# Editing a nanobody against a nuclear transport factor 2 family protein

The target is a nuclear transport factor 2 family protein from *Nitratireductor rhodophyticola*, possibly a single domain of it. The modelled site spans a helix, neighbouring strands and loops.

Target sequence: MTSNGNPATQVRETIEHLIESGSTYNLEELERLYHRDLKIFIVDEDGNAQVLDRARNMEMFQQRRDAGLDPLNRWAEFRHIEAKDEAGFVIVTRKMELRGRPETFVLAIHLVREDERWQVVQETIFVRPQATGG

Starting nanobody: QVQLVESGGGLVQAGGSLRLSCAASGRTSSPATSGWFRQAPGKEREFVAVVNPNLWFMDYAHSVKGRFTISRDNAKNTVYLQMNSLKPEDTAVYYCAVAGKGGRRKHKFYWGQGTQVTVSS

All structures and binding effects here are computed rather than measured, so they may be mistaken. Residues are numbered sequentially along each chain, not by an antibody scheme. Each trial edits the working design, the best binder so far, and is compared with it.

## Val50→Met

What happens to binding with Val50→Met in CDR2? It likely goes up. Valine touches the target's Leu69, while methionine also reaches Arg64 and Ala67, suggesting room for a larger nonpolar side chain. Other contacts shift too, and the backbone of binder Pro53 loses its hydrogen bond to target Gln50. The edit is kept.

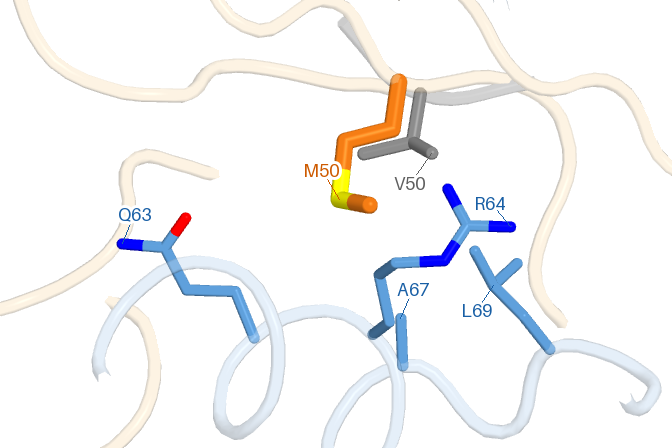
Val50→Met with target Gln63, Arg64, Ala67 and Leu69, showing the old side chain in gray, the new in orange and target residues in blue. Only one of the repeated predictions is pictured each time, with dashes for its possible hydrogen bonds; only those that persist from model to model count as bonds in the text.

## Phe57→Leu

Would ordering Phe57→Leu give a better binder? Yes, a better one is predicted. This CDR2 phenylalanine lies against the target's Ile42, Met60 and Leu98, and leucine keeps the latter two. A smaller, still hydrophobic side chain may fit this patch more comfortably. The edit is carried forward.

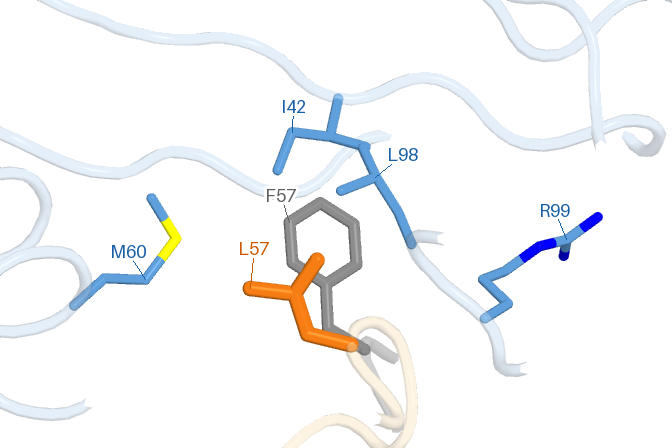
Phe57→Leu with target Ile42, Met60, Leu98 and Arg99.

## Thr33→Ser

Does the Thr33→Ser variant bind less well than the working design? No, about as well, by prediction. In CDR1, threonine both hydrogen-bonds to the target's Gln63 and rests against it. Serine keeps only the bond, which seems enough here. Threonine stays.

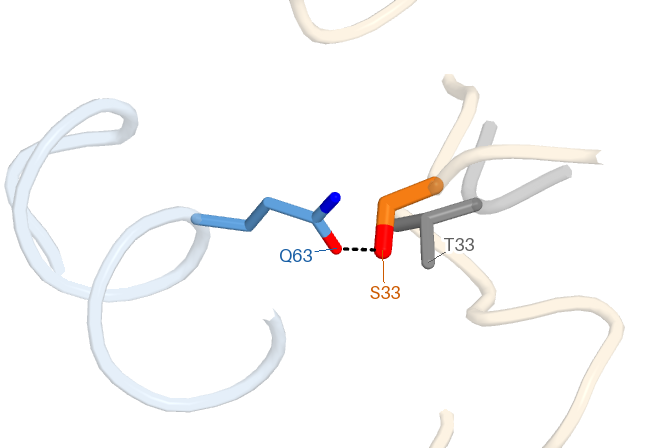
Thr33→Ser beside target Gln63.

## Asp59→Arg

Weaker or stronger: the binder with Asp59→Arg? Far weaker, as modelled. The CDR2 aspartate forms a salt bridge with the target's Arg64 and touches Leu69. The variant cannot be placed reliably, plausibly because a positive charge now faces another. Aspartate stays.

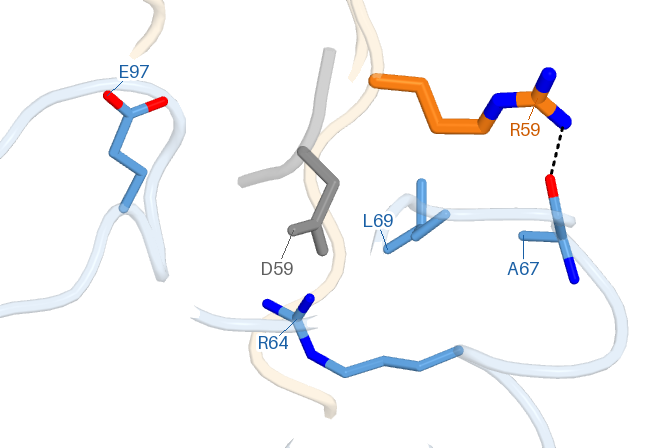
Asp59→Arg with target Arg64, Ala67, Leu69 and Glu97.

## Leu57→Tyr

What does Leu57→Tyr do to binding? It likely lowers it sharply. Tyrosine keeps the target's Leu98 but loses Met60, and binder Met58 loses its backbone hydrogen bond to target Gly100. Binder Lys101 also comes near the like-charged target Arg56. The bulky, polar-tipped ring may disturb the neighbouring backbone pairing. The edit is dropped.

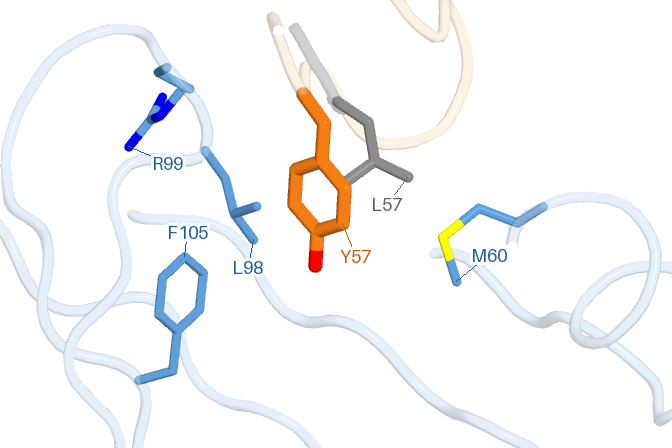
Leu57→Tyr with target Met60, Leu98, Arg99 and Phe105.

## Met58→Ile

Would Met58→Ile in CDR2 make a better binder? Yes, according to the prediction. Both residues pair their backbone with the target's Leu98 and Gly100 and lean on Arg99. Binder Pro53 regains its bond to target Gln50 and binder Leu55 meets target Arg56 and Glu59, though binder Leu57 leaves target Leu98. Isoleucine, branched near the backbone, may favor the extended shape that such pairing needs. It joins the working design.

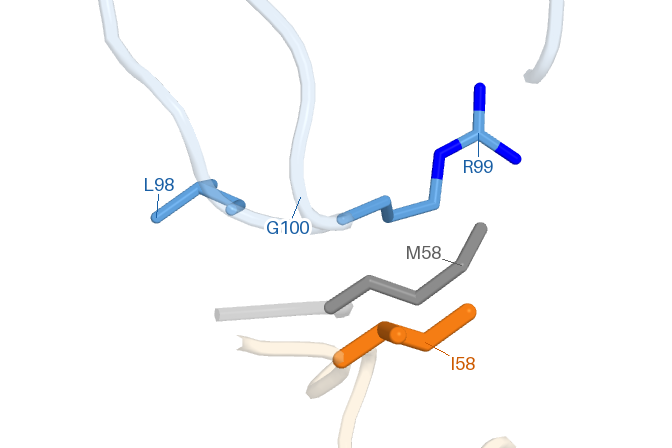
Met58→Ile with target Leu98, Arg99 and Gly100.

## Leu57→Ser

Does the Leu57→Ser variant bind less well? Yes, it is expected to. Leucine now rests against the target's Arg64. Serine hydrogen-bonds to it instead, the binder shifts, and framework Phe47 loses target Ala67. Taken with phenylalanine and tyrosine, this suggests that a medium-sized nonpolar side chain fits best. Leucine stays.

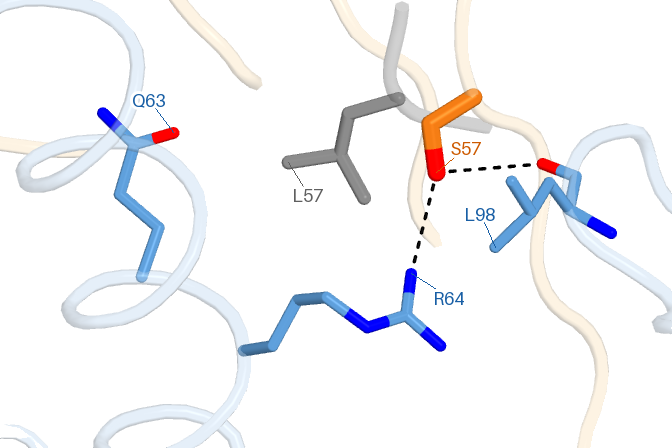
Leu57→Ser with target Gln63, Arg64 and Leu98.

## Thr33→Ser alongside Ile58

Weaker or stronger: Thr33→Ser, now that the binder carries Ile58? Weaker, by prediction. Serine again keeps the hydrogen bond to target Gln63 without the packing. This time binder Phe47 and Trp56 also lose target Ala67 and Leu98, respectively. The value of threonine's methyl group may depend on the surrounding design. Threonine is retained.

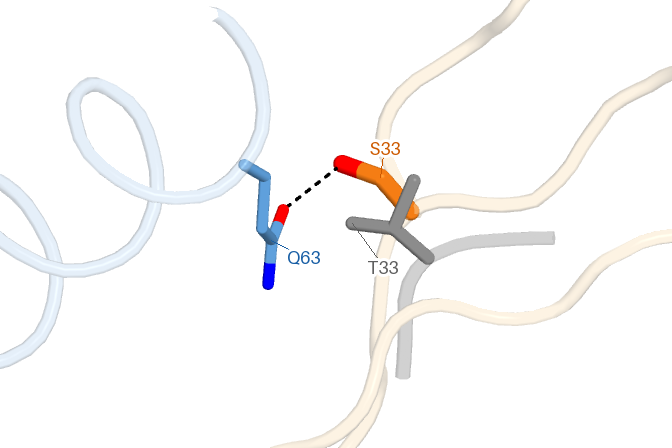
Thr33→Ser next to target Gln63.

## Leu55→Val

What happens to binding with Leu55→Val? It likely falls steeply. This CDR2 leucine lies across the target's Arg56, Glu59 and Met60, whereas valine touches Leu52 instead. The bond from binder Pro53 to target Gln50 also disappears. Valine may be too short to reach leucine's partners, and it is not kept.

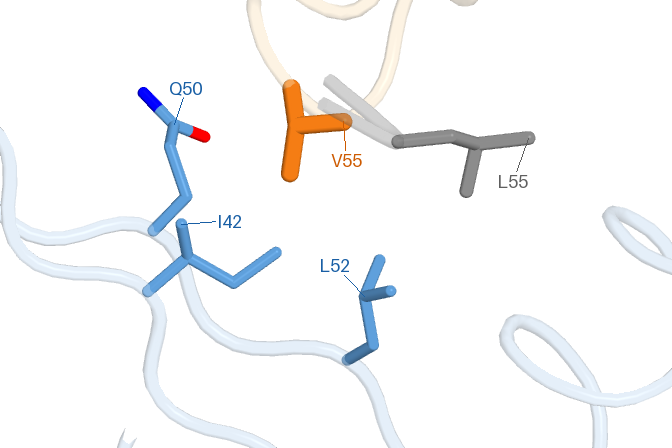
Leu55→Val with target Ile42, Gln50 and Leu52, the old binder laid onto the new pose.

## Arg105→Glu

Would ordering Arg105→Glu give a better binder? No, likely an equivalent one. The CDR3 arginine touches the target's Gln62 and forms a salt bridge with Asp66, while glutamate finds no lasting partner. That bridge apparently adds little, as is common for charge pairs exposed to water. The working design is unchanged.

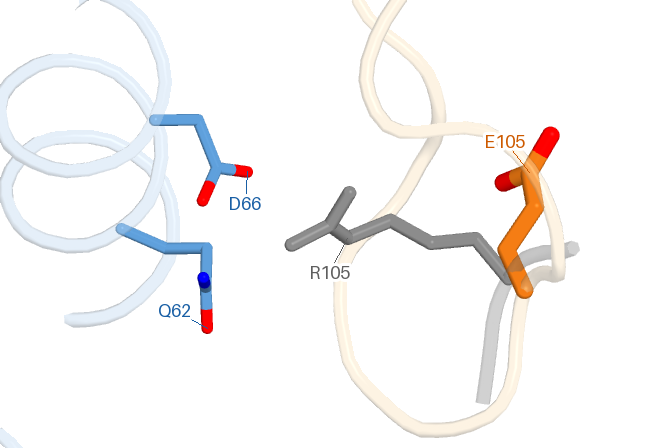
Arg105→Glu with target Gln62 and Asp66.

## Trp56→Asp

Does the Trp56→Asp variant bind less well? Yes, far less well in the prediction. The CDR2 tryptophan nestles among the target's Ile42, Gln50, Leu98, Arg99 and Val127. With aspartate, no dependable arrangement emerges. A small charged group is probably a poor substitute in this largely hydrophobic patch. Tryptophan stays.

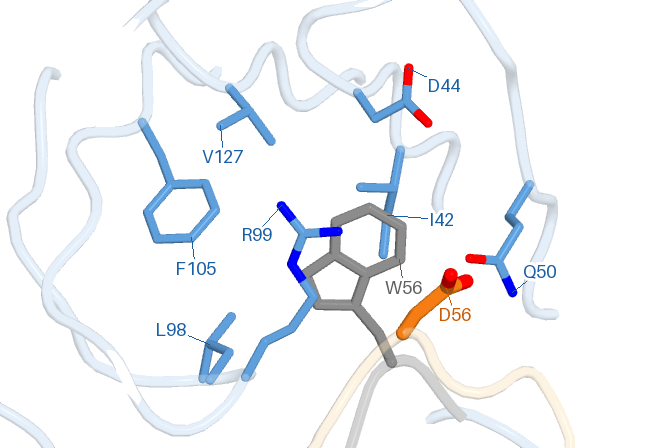
Trp56→Asp laid onto the earlier design's pose, with target Ile42, Asp44, Gln50, Leu98, Arg99, Phe105 and Val127.

## Phe109→Thr

Weaker or stronger: the binder with Phe109→Thr? Much weaker, as computed. The CDR3 ring covers Asp66 and Ala67 on the target's helix, while threonine makes no consistent contact. Binder Ala99 and Arg105 also lose their hold on that helix, so the ring may help position CDR3. The edit is discarded.

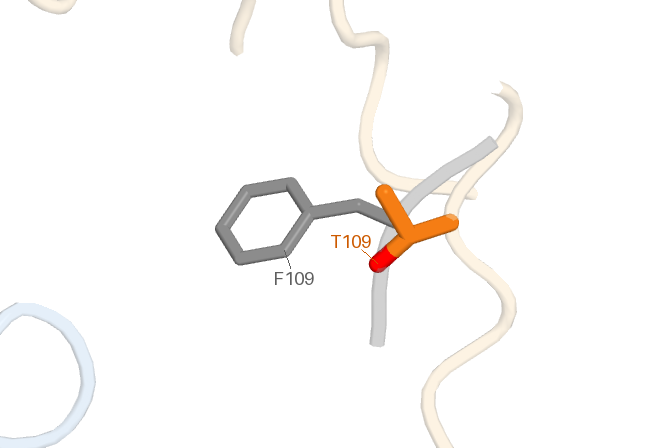
Phe109→Thr, the old binder laid onto the new pose, with no target residue close enough to draw.

## Met50→Ile

How does binding respond to Met50→Ile? It likely rises. Methionine sits against the target's Ala67 and Leu69, and isoleucine only grazes these and Gln63. Binder Leu57 and Ile58 gain packing against target Met60 and Gly100, respectively, while binder Pro53 and Leu55 lose contacts. These exchanges do not clearly explain the gain. Isoleucine enters the working design.

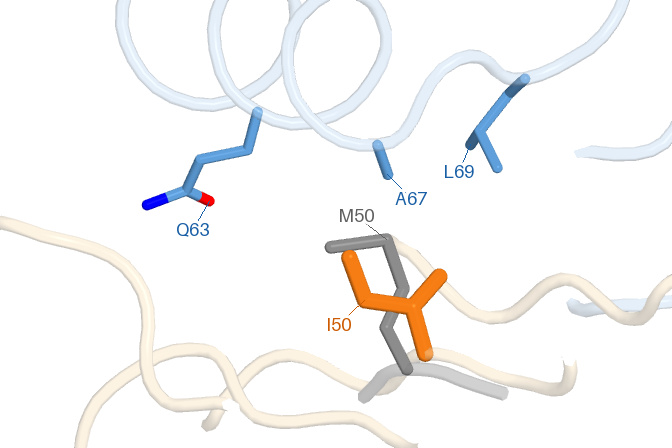
Met50→Ile with target Gln63, Ala67 and Leu69.

## Gly102→Pro

Would Gly102→Pro in CDR3 give a better binder? No, a worse one is predicted. Glycine just brushes the target's Gln62. Proline settles against target Glu59, but binder Ile58 loses its packing with target Gly100. The rigid ring may restrict a loop shape that glycine allows. Glycine stays.

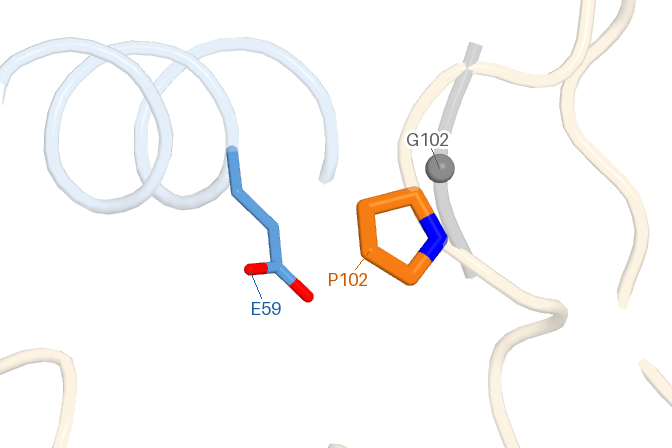
Gly102→Pro beside target Glu59.

## Trp56→Phe

Does the Trp56→Phe variant bind less well? Yes, a large loss is predicted. Phenylalanine keeps the target's Ile42, Arg99, Phe105 and Val127, and trades Asp44 for Leu98. Binder Thr33 loses its hydrogen bond to target Gln63, and binder Leu57 and Ile58 lose some packing. Tryptophan's larger ring may be needed to seat the rest of the interface, and it remains.

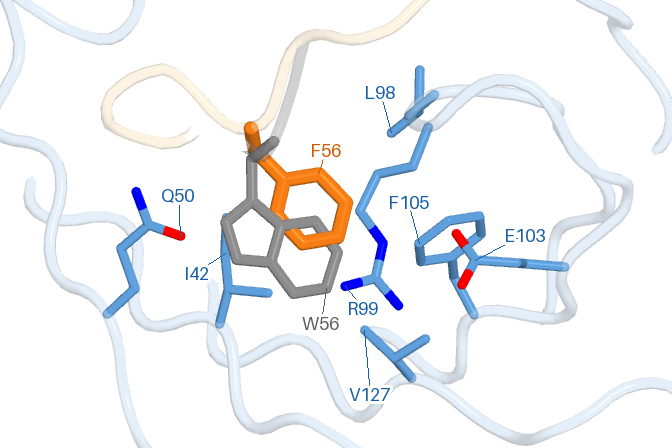
Trp56→Phe with target Ile42, Gln50, Leu98, Arg99, Glu103, Phe105 and Val127.

## Gly100→Ser

Weaker or stronger: the binder with Gly100→Ser in its CDR3? Neither, by prediction. The position has no stable contact with the target before or after, which may be why a small side chain is tolerated. The working design keeps glycine.

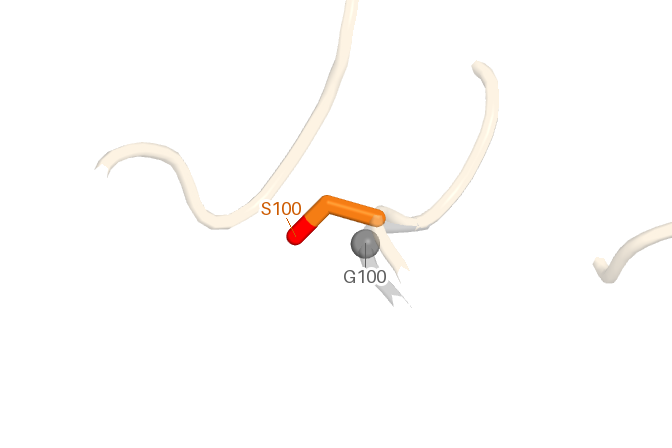
Binder Gly100→Ser, with no target residue near enough to draw.

## Thr33→Val

What happens to binding with Thr33→Val? It likely drops a long way. Valine has threonine's shape and still touches the target's Gln63, but lacks the hydroxyl that bonds to it. Binder Asn52 bonds to Gln63 instead, apparently without compensating, and binder Phe47, Trp56 and Leu57 lose contacts. The edit is set aside.

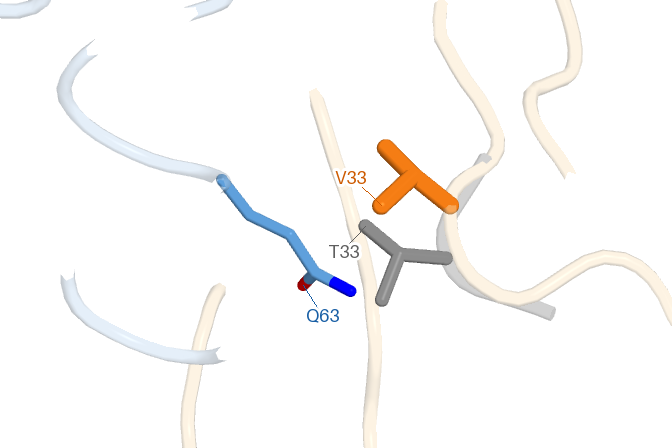
Thr33→Val beside target Gln63.

## Thr33→Leu

Would ordering Thr33→Leu give a better binder? No, a far worse one is expected. Leucine also touches target Gln63 while leaving the hydrogen bond to binder Asn52. Since serine costs less than either nonpolar replacement, the hydroxyl appears to matter most here. Threonine stays.

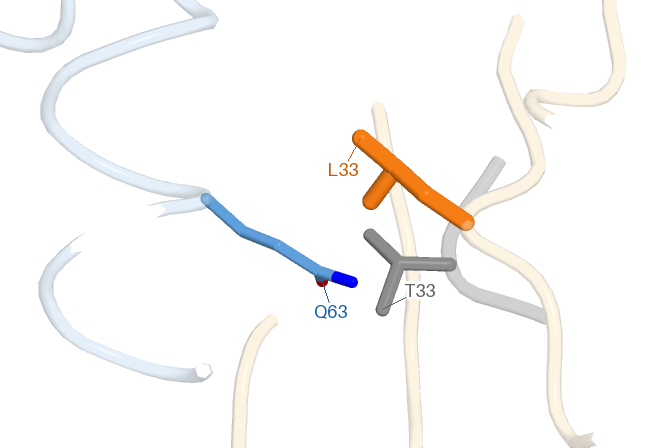
Thr33→Leu beside target Gln63.

## What this target wants

The best design carries Val50→Ile, Phe57→Leu and Met58→Ile. It is predicted to bind far better than the start, with a confidently modelled interface.

Final sequence: QVQLVESGGGLVQAGGSLRLSCAASGRTSSPATSGWFRQAPGKEREFVAIVNPNLWLIDYAHSVKGRFTISRDNAKNTVYLQMNSLKPEDTAVYYCAVAGKGGRRKHKFYWGQGTQVTVSS

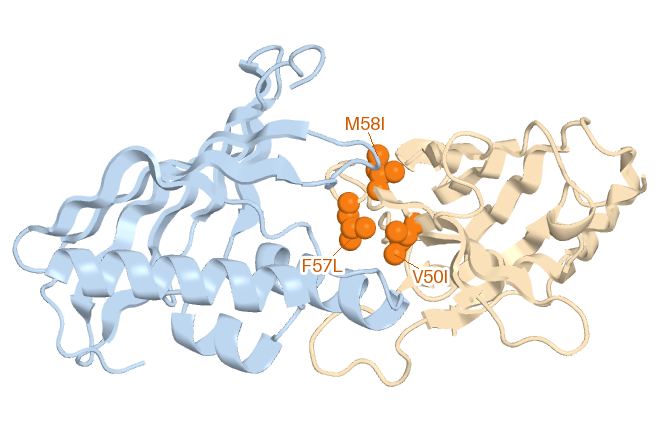
The final complex, with the target pale blue, the binder pale orange and side chains that differ from the start as orange spheres.

The predictions favor an interface centred on CDR2. Binder position 56 calls for tryptophan against the target's Ile42, Arg99, Phe105 and Val127, and position 57 for leucine against target Met60 and Arg64. Isoleucine does best of the residues tried at binder positions 50 and 58, the latter pairing its backbone with target Leu98 and Gly100.

Along the target's helix, they favor binder Asp59 opposite Arg64, the hydroxyl of binder Thr33 at Gln63, and the ring of binder Phe109 over Asp66 and Ala67. Binder positions 100 and 105 tolerate the edits tried.

In the binder, the predictions argue against a positive charge at 59, smaller side chains at 55, 56 or 109, tyrosine or serine at 57, a purely nonpolar side chain at 33, and proline at 102.